Q: What is the target, and where does the binder sit? These are the sequences.

Target: MSSKFDIRFFQTASGRVPVQEYLDTLATTNKDSYITVLTYIKMLAKQGSMLGFPYVRKMQGNVWELRPKSERVLYCCIEGNTIYLLHAFSKKSNKTPAKELKTALQRYKQLIQG

Starting minibinder: MKEEKIKKIVKEFDDVPNARIHIGYLRIFYGTRLFIFDIDKGKFLVEPFPIDDPSFKKFVKKIKEVK

Predicted complex (target, then binder):
Amino acid sequence: MSSKFDIRFFQTASGRVPVQEYLDTLATTNKDSYITVLTYIKMLAKQGSMLGFPYVRKMQGNVWELRPKSERVLYCCIEGNTIYLLHAFSKKSNKTPAKELKTALQRYKQLIQG
Amino acid sequence: MKEEKIKKIVKEFDDVPNARIHIGYLRIFYGTRLFIFDIDKGKFLVEPFPIDDPSFKKFVKKIKEVK
């Protein structure tokens, strides 16, 4: 079945790919979480933010949060059907720490300024 | 094994996207685009959007043909 959304990684000016690095690490440190994150990315590719809570949640501005178990992937949707995976982390509480959201918001701003 | 066949194909296509193989999944990275293939099921979880690149098209075809 075809994906409706084009999934992309955010890439820093220096060429780093933070969410790819996160996935590489997760694959070696928590197999079940890795599989779950990939499954949620599949769901995101098919439905985008129409998945709704508790699978996704709108954060601030144009930044959203994908919620696979205890993992979090902050993303945005631009130009209709392109989703950028901006930042990812393992949650330690029910609230997303301000620093994680700030990182994703800064990366979103970089995408739209280019 | 399917995974070993997939690894050989990935090596064969050095000038095509970066790939990662972990826990039965192949993550394919073309530019900033992410695709995900379930090796055991022989199906994409995140399918490639059409890309006008003959080498990449050939790579995807070979990956899908693994039994």
């Amino acid at each position: 079945m075809s994906s409706k959304f084009d999934i992309r990684f955010f890439q820093t000016a220096s060429g780093r790919v933070p969410v790819q690095e996160y996935l590489d690490t997760l694959a070696t440190t928590n197999k079940d979480s890795y599989i779950t994150v990939l499954t949620y990315i599949k769901m995101l590719a098919k439905q985008g933010s129409m998945l709704g809570f508790p699978y996704v949640r709108k954060m601030q501005g144009n930044v959203w949060e994908l919620r696979p178990k205890s993992e979090r992937v902050l993303y945005c949707c631009i130009e209709g059907n392109t989703i950028y995976l901006l930042h990812a982390f393992s949650k330690k509480s029910n609230k997303t720490p301000a620093k994680e959201l700030k990182t994703a918001l800064q990366r979103y701003k970089q995408l739209i300024q280019g | 094994m399917k995974e070993e066949k997939i690894k050989k194909i990935v090596k064969e296509f050095d000038d095509v996207p970066n790939a990662r193989i972990h826990i039965g999944y192949l993550r394919i990275f073309y530019g900033t685009r992410l695709f995900i293939f379930d090796i055991d099921k022989g199906k994409f979880l995140v399918e490639p959007f059409p890309i006008d690149d003959p080498s990449f098209k050939k790579f995807v075809k070979k990956i899908k043909e693994v039994k």

A: It is a RelE/ParE family toxin of a type II toxin-antitoxin system from Negativicutes. The site covers its N-terminus, the strand from Asp6 to Phe9, and helical surface between Gln20 and Ala45. All structures and binding effects here are computed, not measured.

Q: Binder Arg27 forms a salt bridge with target Asp24, hydrogen-bonds to Gln20 and Tyr34, and touches Leu23. Binder Leu45 rests on target Lys42. How does p.Arg27Leu/p.Leu45Met change binding?

A: It erodes predicted binding, so the starting sequence remains the working design. Leu27 touches only target Leu38, while Met45 reaches Leu38 and Lys42. Losing arginine's polar bonds probably hurts, though two changes are involved.

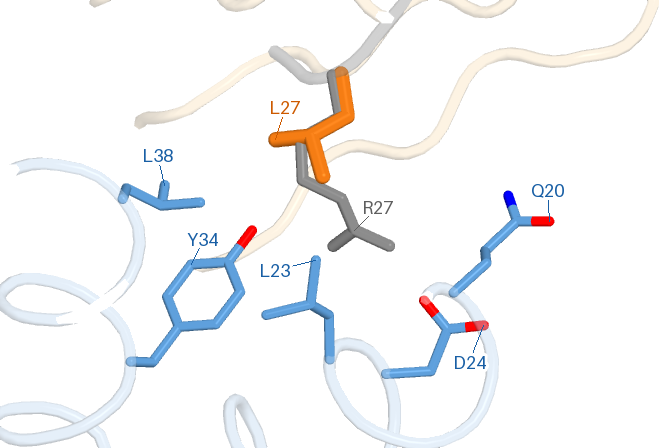
p.Arg27Leu near target Gln20, Asp24, Tyr34 and Leu38, with the old side chain gray, the new orange and target residues blue. Each close-up shows one of several predicted models, with close polar atoms joined by dashes; the text follows the consensus of the predictions, so the two can differ.

Q: Binder His22 and Ile23 both touch target Ala27 and Tyr34, and Ile23 also meets Lys31 and Ile35. Where does p.His22Val/p.Ile23His stand?

A: Level with the working design in the predictions, and not adopted. Val22 keeps the same partners. His23 trades target Ile35 for a hydrogen bond to Ala27's backbone, perhaps an even exchange.

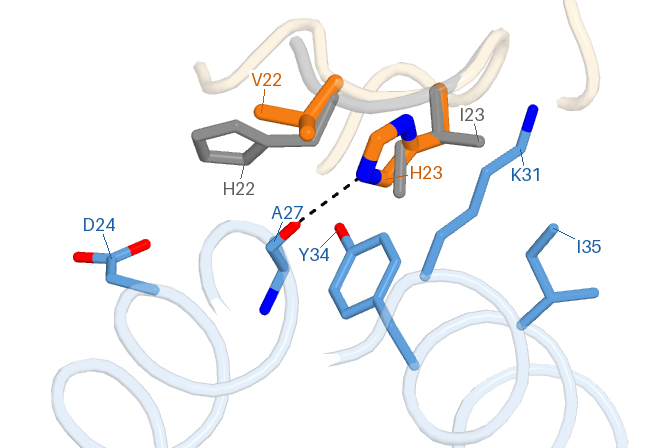
p.His22Val/p.Ile23His beside target Ala27, Lys31, Tyr34 and Ile35.

Q: Binder Leu34 pairs backbones with target Ile7 and lies against Ile7 and Phe9. Does p.Arg27Phe/p.Leu34Tyr, which also replaces the salt-bridging arginine, reduce affinity?

A: Yes, predicted affinity falls sharply, and no reliable complex emerges. Lost polar bonds or crowding by either ring could be responsible.

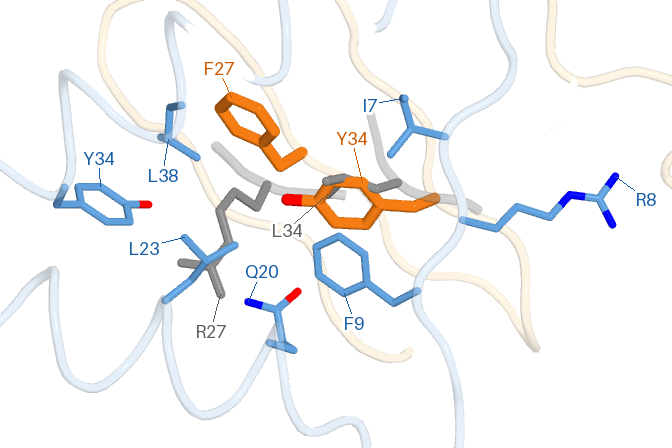
p.Arg27Phe/p.Leu34Tyr among target Ile7, Phe9, Gln20 and Tyr34.

Q: What follows from p.Leu45Tyr, at the binder's contact with target Lys42?

A: Decline, as modelled. Tyr45 keeps Lys42, adds target Leu38 and hydrogen-bonds to Thr39. These extra contacts don't explain the loss, but the ring may be too bulky.

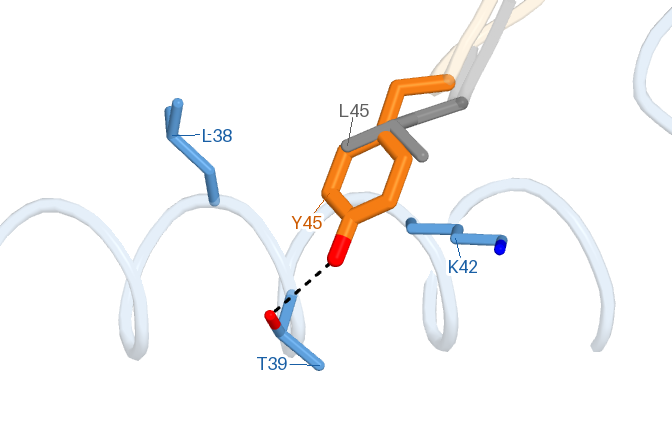
p.Leu45Tyr beside target Leu38, Thr39 and Lys42.

Q: Binder Thr32 touches target Arg8 and pairs backbones with Phe9. What does p.Thr32Ile/p.Leu45Val do, with the Lys42 contact also altered?

A: It severely erodes predicted binding, leaving the binder's placement uncertain. This loop may need a polar side chain, but the mutant alone cannot separate the changes.

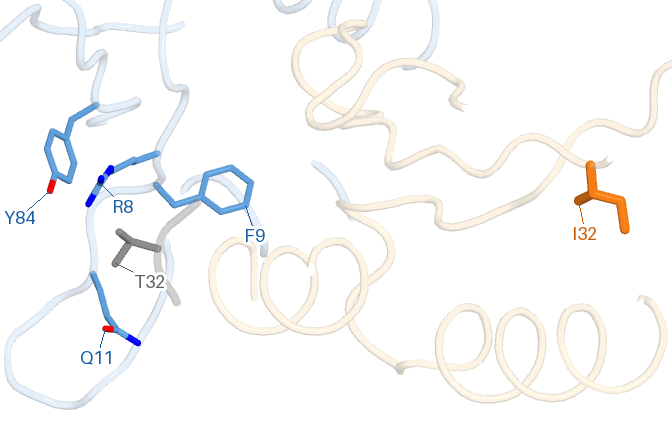
p.Thr32Ile near target Arg8 and Phe9, laid onto the earlier design's pose.

Q: Where does p.Arg27Met stand, replacing the binder's link to target Gln20, Asp24 and Tyr34?

A: Far behind, by prediction. Met27 lies against target Leu23, Tyr34 and Leu38, but loses the salt bridge and both hydrogen bonds. This single change suggests that hydrophobic contact cannot substitute for arginine's charged, hydrogen-donating tip.

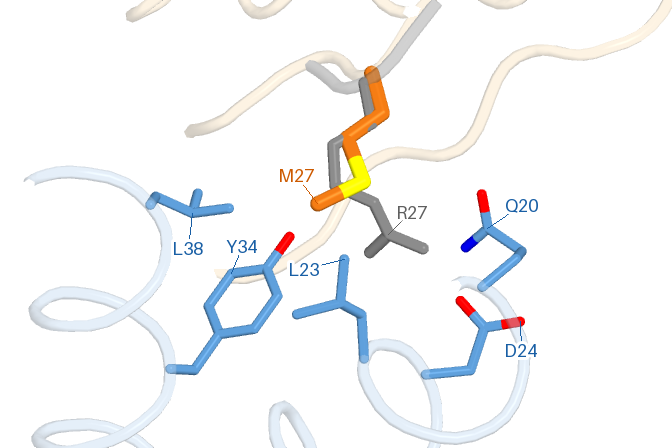
p.Arg27Met among target Gln20, Leu23, Asp24, Tyr34 and Leu38.

Q: Does p.Thr32Asn, at the binder's contact with target Arg8 and Phe9, reduce affinity?

A: No, computed affinity stays about the same, and threonine is retained. Asn32 loses the Arg8 contact but preserves the backbone bond to Phe9, so another small polar residue apparently suffices.

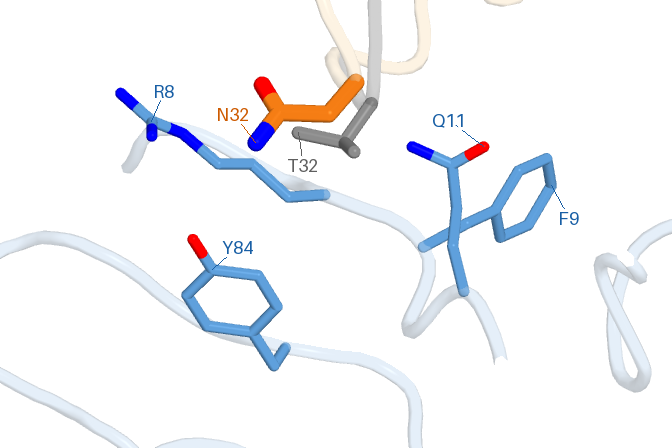
p.Thr32Asn beside target Arg8 and Phe9.

Q: Binder Ile36 touches target Leu38. What is the consequence of p.Ile36Trp?

A: A steep predicted decline, with no dependable docking. Tryptophan is probably too large to fit between the binder's strand and the target's helix.

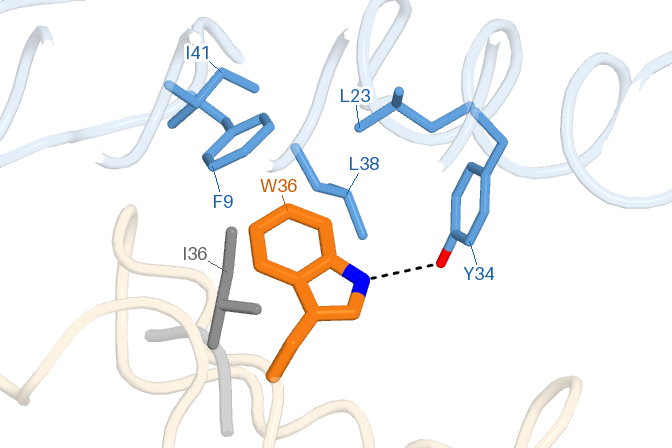
p.Ile36Trp among target Phe9, Tyr34, Leu38 and Ile41.

Q: How does p.Leu45Val alone, opposite target Lys42, change binding?

A: It leaves predicted binding as is and is not kept. Val45 still touches Lys42, although binder Ile36 loses target Leu38. That tolerance points to p.Thr32Ile as the likely problem in the earlier pair.

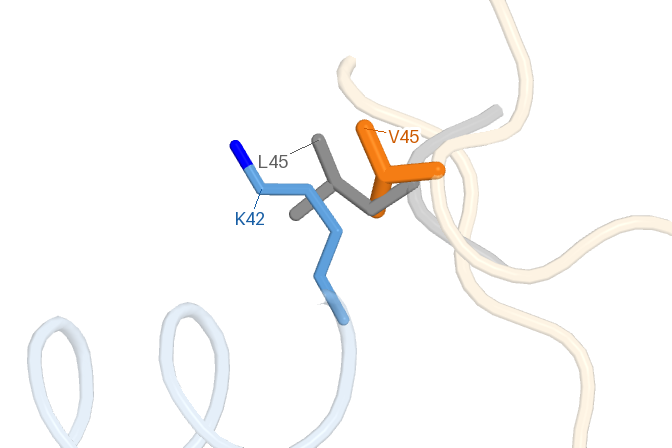
p.Leu45Val against target Lys42.

Q: Binder Phe29 sits on target Phe9 and Val17, while binder Glu47 hydrogen-bonds to target Ser2 and Ser3. Where does p.Phe29His/p.Glu47His stand?

A: Far behind in the predictions, without a convincing complex. Histidine may be too polar for the hydrophobic patch, or may disrupt the bonds to the target's N-terminus.

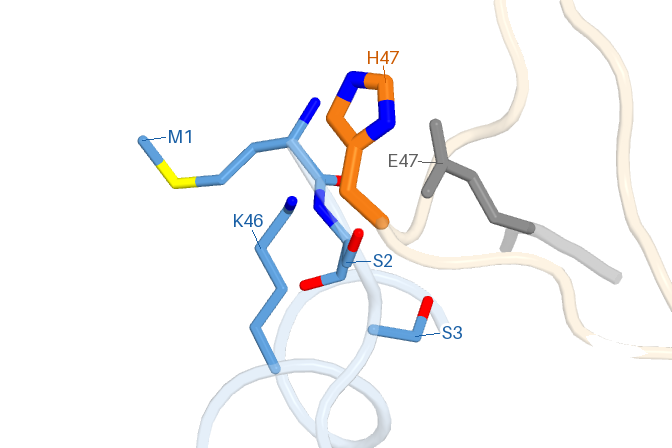
p.Glu47His near target Met1, Ser2 and Ser3, laid onto the earlier design's pose.

Q: Binder Arg20 forms a salt bridge with target Asp24, and binder Phe37 has no consistent target contact. Does p.Arg20Lys/p.Phe37Tyr reduce affinity?

A: Yes, greatly, according to the modelling, which cannot place the binder reliably. Both changes are conservative, and the contacts offer no explanation.

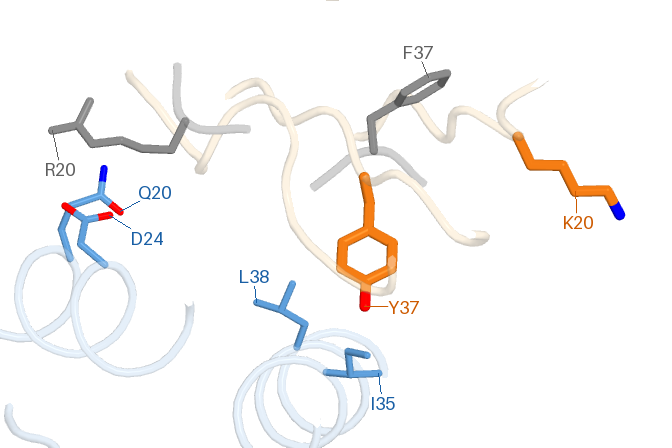
p.Arg20Lys/p.Phe37Tyr with target Gln20, Asp24, Ile35 and Leu38, laid onto the earlier design's pose.

Q: Binder Phe49 lies against target Phe5 and Asp6. What comes of p.Phe49Lys?

A: Improvement, as predicted, and this mutant becomes the working design. Lys49's backbone hydrogen-bonds to Asp6. Binder Glu47 gains backbone pairing with target Ser3, and binder Thr32 a hydrogen bond to target Arg8, although binder Arg33 loses its salt bridge to Asp6. Removing the ring may let the loop settle, and a positive charge may suit the nearby aspartate.

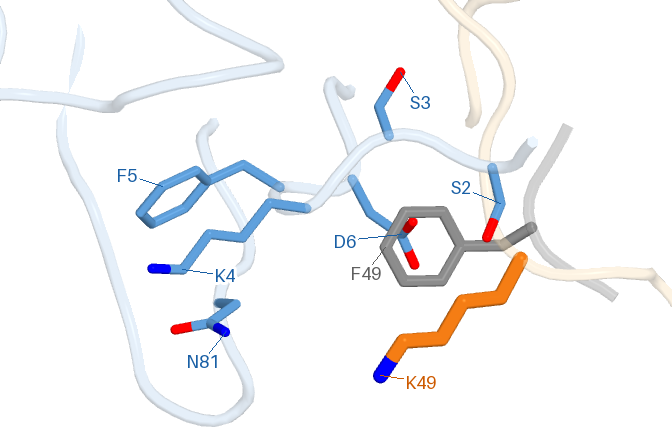
p.Phe49Lys near target Ser3, Phe5 and Asp6.

Q: Binder Leu34 touches target Ile7 and Phe9, and Lys49 now bonds to target Asp6. How does p.Leu34Ile/p.Lys49Leu change binding?

A: It erodes computed binding. Ile34 keeps the backbone pairing and Phe9 but loses side-chain contact with Ile7. Leu49 merely touches Asp6, and binder Glu47's pairing with target Ser3 disappears. Either change could account for this.

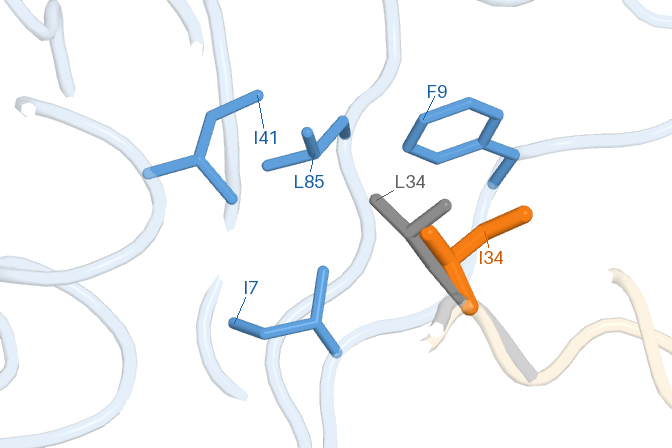
p.Leu34Ile among target Ile7, Phe9, Ile41 and Leu85.

Q: Binder Arg20 pairs with target Asp24, and binder Thr32 bonds to target Arg8 and Phe9. Where does p.Arg20Glu/p.Thr32Val stand?

A: Far behind the working design, by prediction, with no trustworthy arrangement. Glutamate would face a like charge, and valine lacks threonine's hydroxyl, so both are suspects.

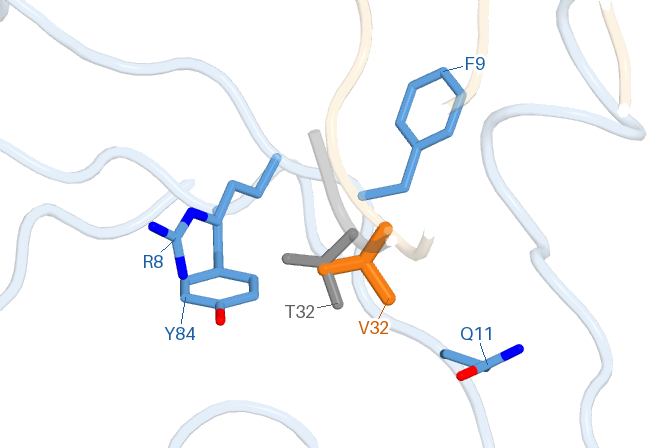
p.Thr32Val beside target Arg8 and Phe9.

Q: Does p.Phe29Arg, where the binder covers target Phe9 and Val17, reduce affinity?

A: Yes, the predicted loss is large, and no clear binding position remains. Burying a charge against these hydrophobic residues is probably costly.

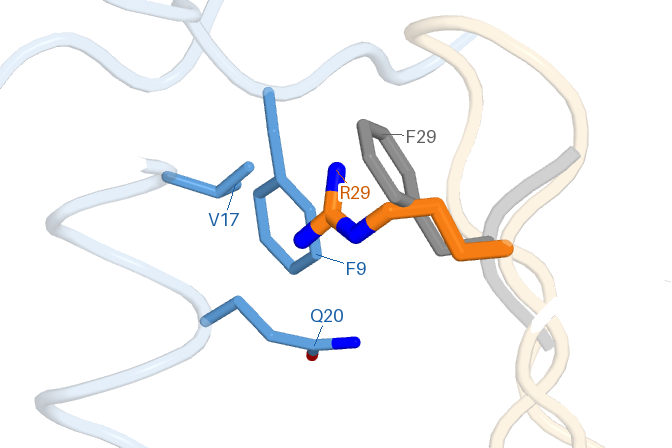
p.Phe29Arg near target Phe9, Val17 and Gln20, laid onto the earlier design's pose.

Q: What follows from p.Ile23His/p.Phe29Leu, altering the binder's contacts around target Ala27, Lys31 and Tyr34 and at Phe9 and Val17?

A: Improvement in the predictions, and both changes enter the working design. His23 hydrogen-bonds to Ala27's backbone while touching Lys31 and Tyr34. Leu29 still covers Phe9 and Val17, and binder Tyr25 gains contact with target Ile35. The added bond or a better hydrophobic fit may help, but neither change is isolated.

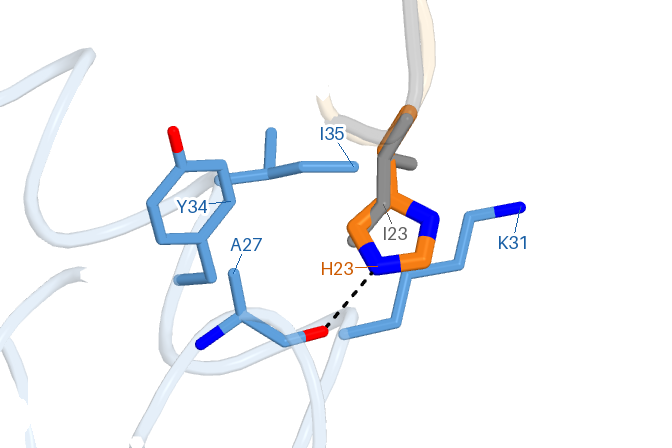
p.Ile23His beside target Ala27, Lys31, Tyr34 and Ile35.

Q: Binder Lys43 makes no lasting contact with the target. What does p.Lys43Glu do?

A: It leaves modelled binding as is and is set aside. Glu43 also stays clear of the target, probably explaining why the reversed charge matters little.

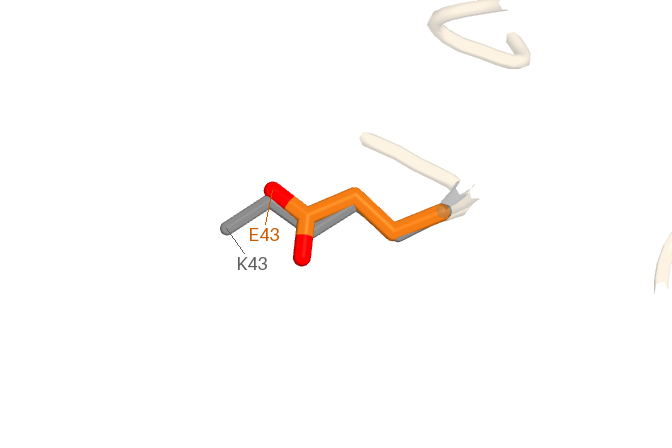
p.Lys43Glu, with no target residue close enough to be drawn.

Q: Binder His22 rests on target Ala27 and Tyr34. Where does p.His22Tyr stand?

A: Level, as computed, so histidine stays. Tyr22 keeps both contacts and adds target Asp24. Together with the earlier valine, this suggests a permissive position.

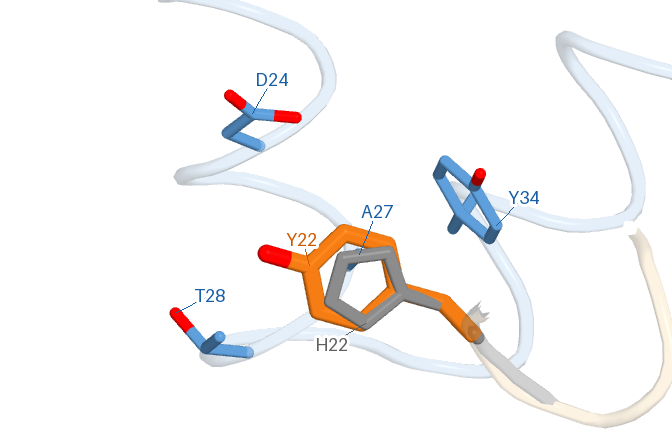
p.His22Tyr beside target Asp24, Ala27 and Tyr34.

Q: Does p.Arg20His, replacing this binder residue's salt bridge to target Asp24, reduce affinity?

A: No, predicted affinity is about unchanged, and arginine stays. His20 hydrogen-bonds to target Gln20 and Asp24, and binder His22 also bonds to Asp24, plausibly compensating for the lost bridge.

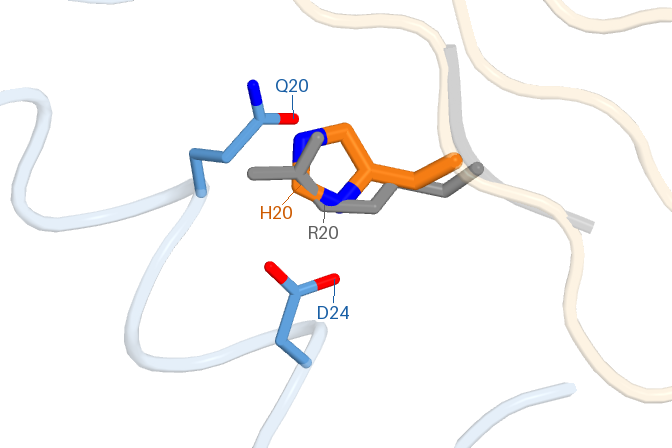
p.Arg20His beside target Gln20 and Asp24.

Q: Which design is best overall?

A: The one carrying p.Ile23His/p.Phe29Leu/p.Phe49Lys. It is predicted to bind far better than the starting design, with a confidently modelled interface.

Its sequence: MKEEKIKKIVKEFDDVPNARIHHGYLRILYGTRLFIFDIDKGKFLVEPKPIDDPSFKKFVKKIKEVK

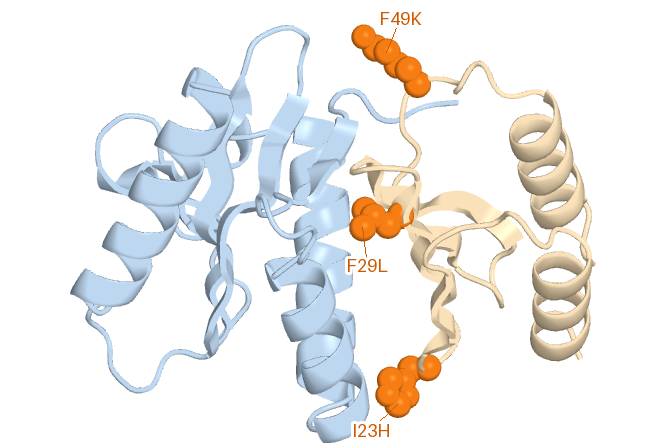
The whole final complex, with the target pale blue, the binder pale orange and side chains that differ from the start as orange spheres.

Q: What does this target want from a binder?

A: The predictions favor arginine at binder position 27, bonding to target Gln20, Asp24 and Tyr34, with arginine or histidine at binder position 20 also engaging Asp24. They favor backbone pairing from binder positions 32 and 34 to target Phe9 and Ile7, with a small polar residue at 32 and leucine at 34.

Moderately sized hydrophobic residues suit binder position 29 against target Phe9 and Val17, position 36 against Leu38, and position 45 against Lys42. The binder's Tyr25 and Val46 extend this surface, though neither is varied. At the edges, the favored design has binder His23 bonding to target Ala27's backbone, and binder Glu47 and Lys49 holding target Ser3 and Asp6. Binder positions 22 and 43 appear tolerant.

The predictions argue against hydrophobic replacements at binder position 27, arginine at 29, tryptophan at 36, tyrosine at 45 and, less certainly, nonpolar residues at 32.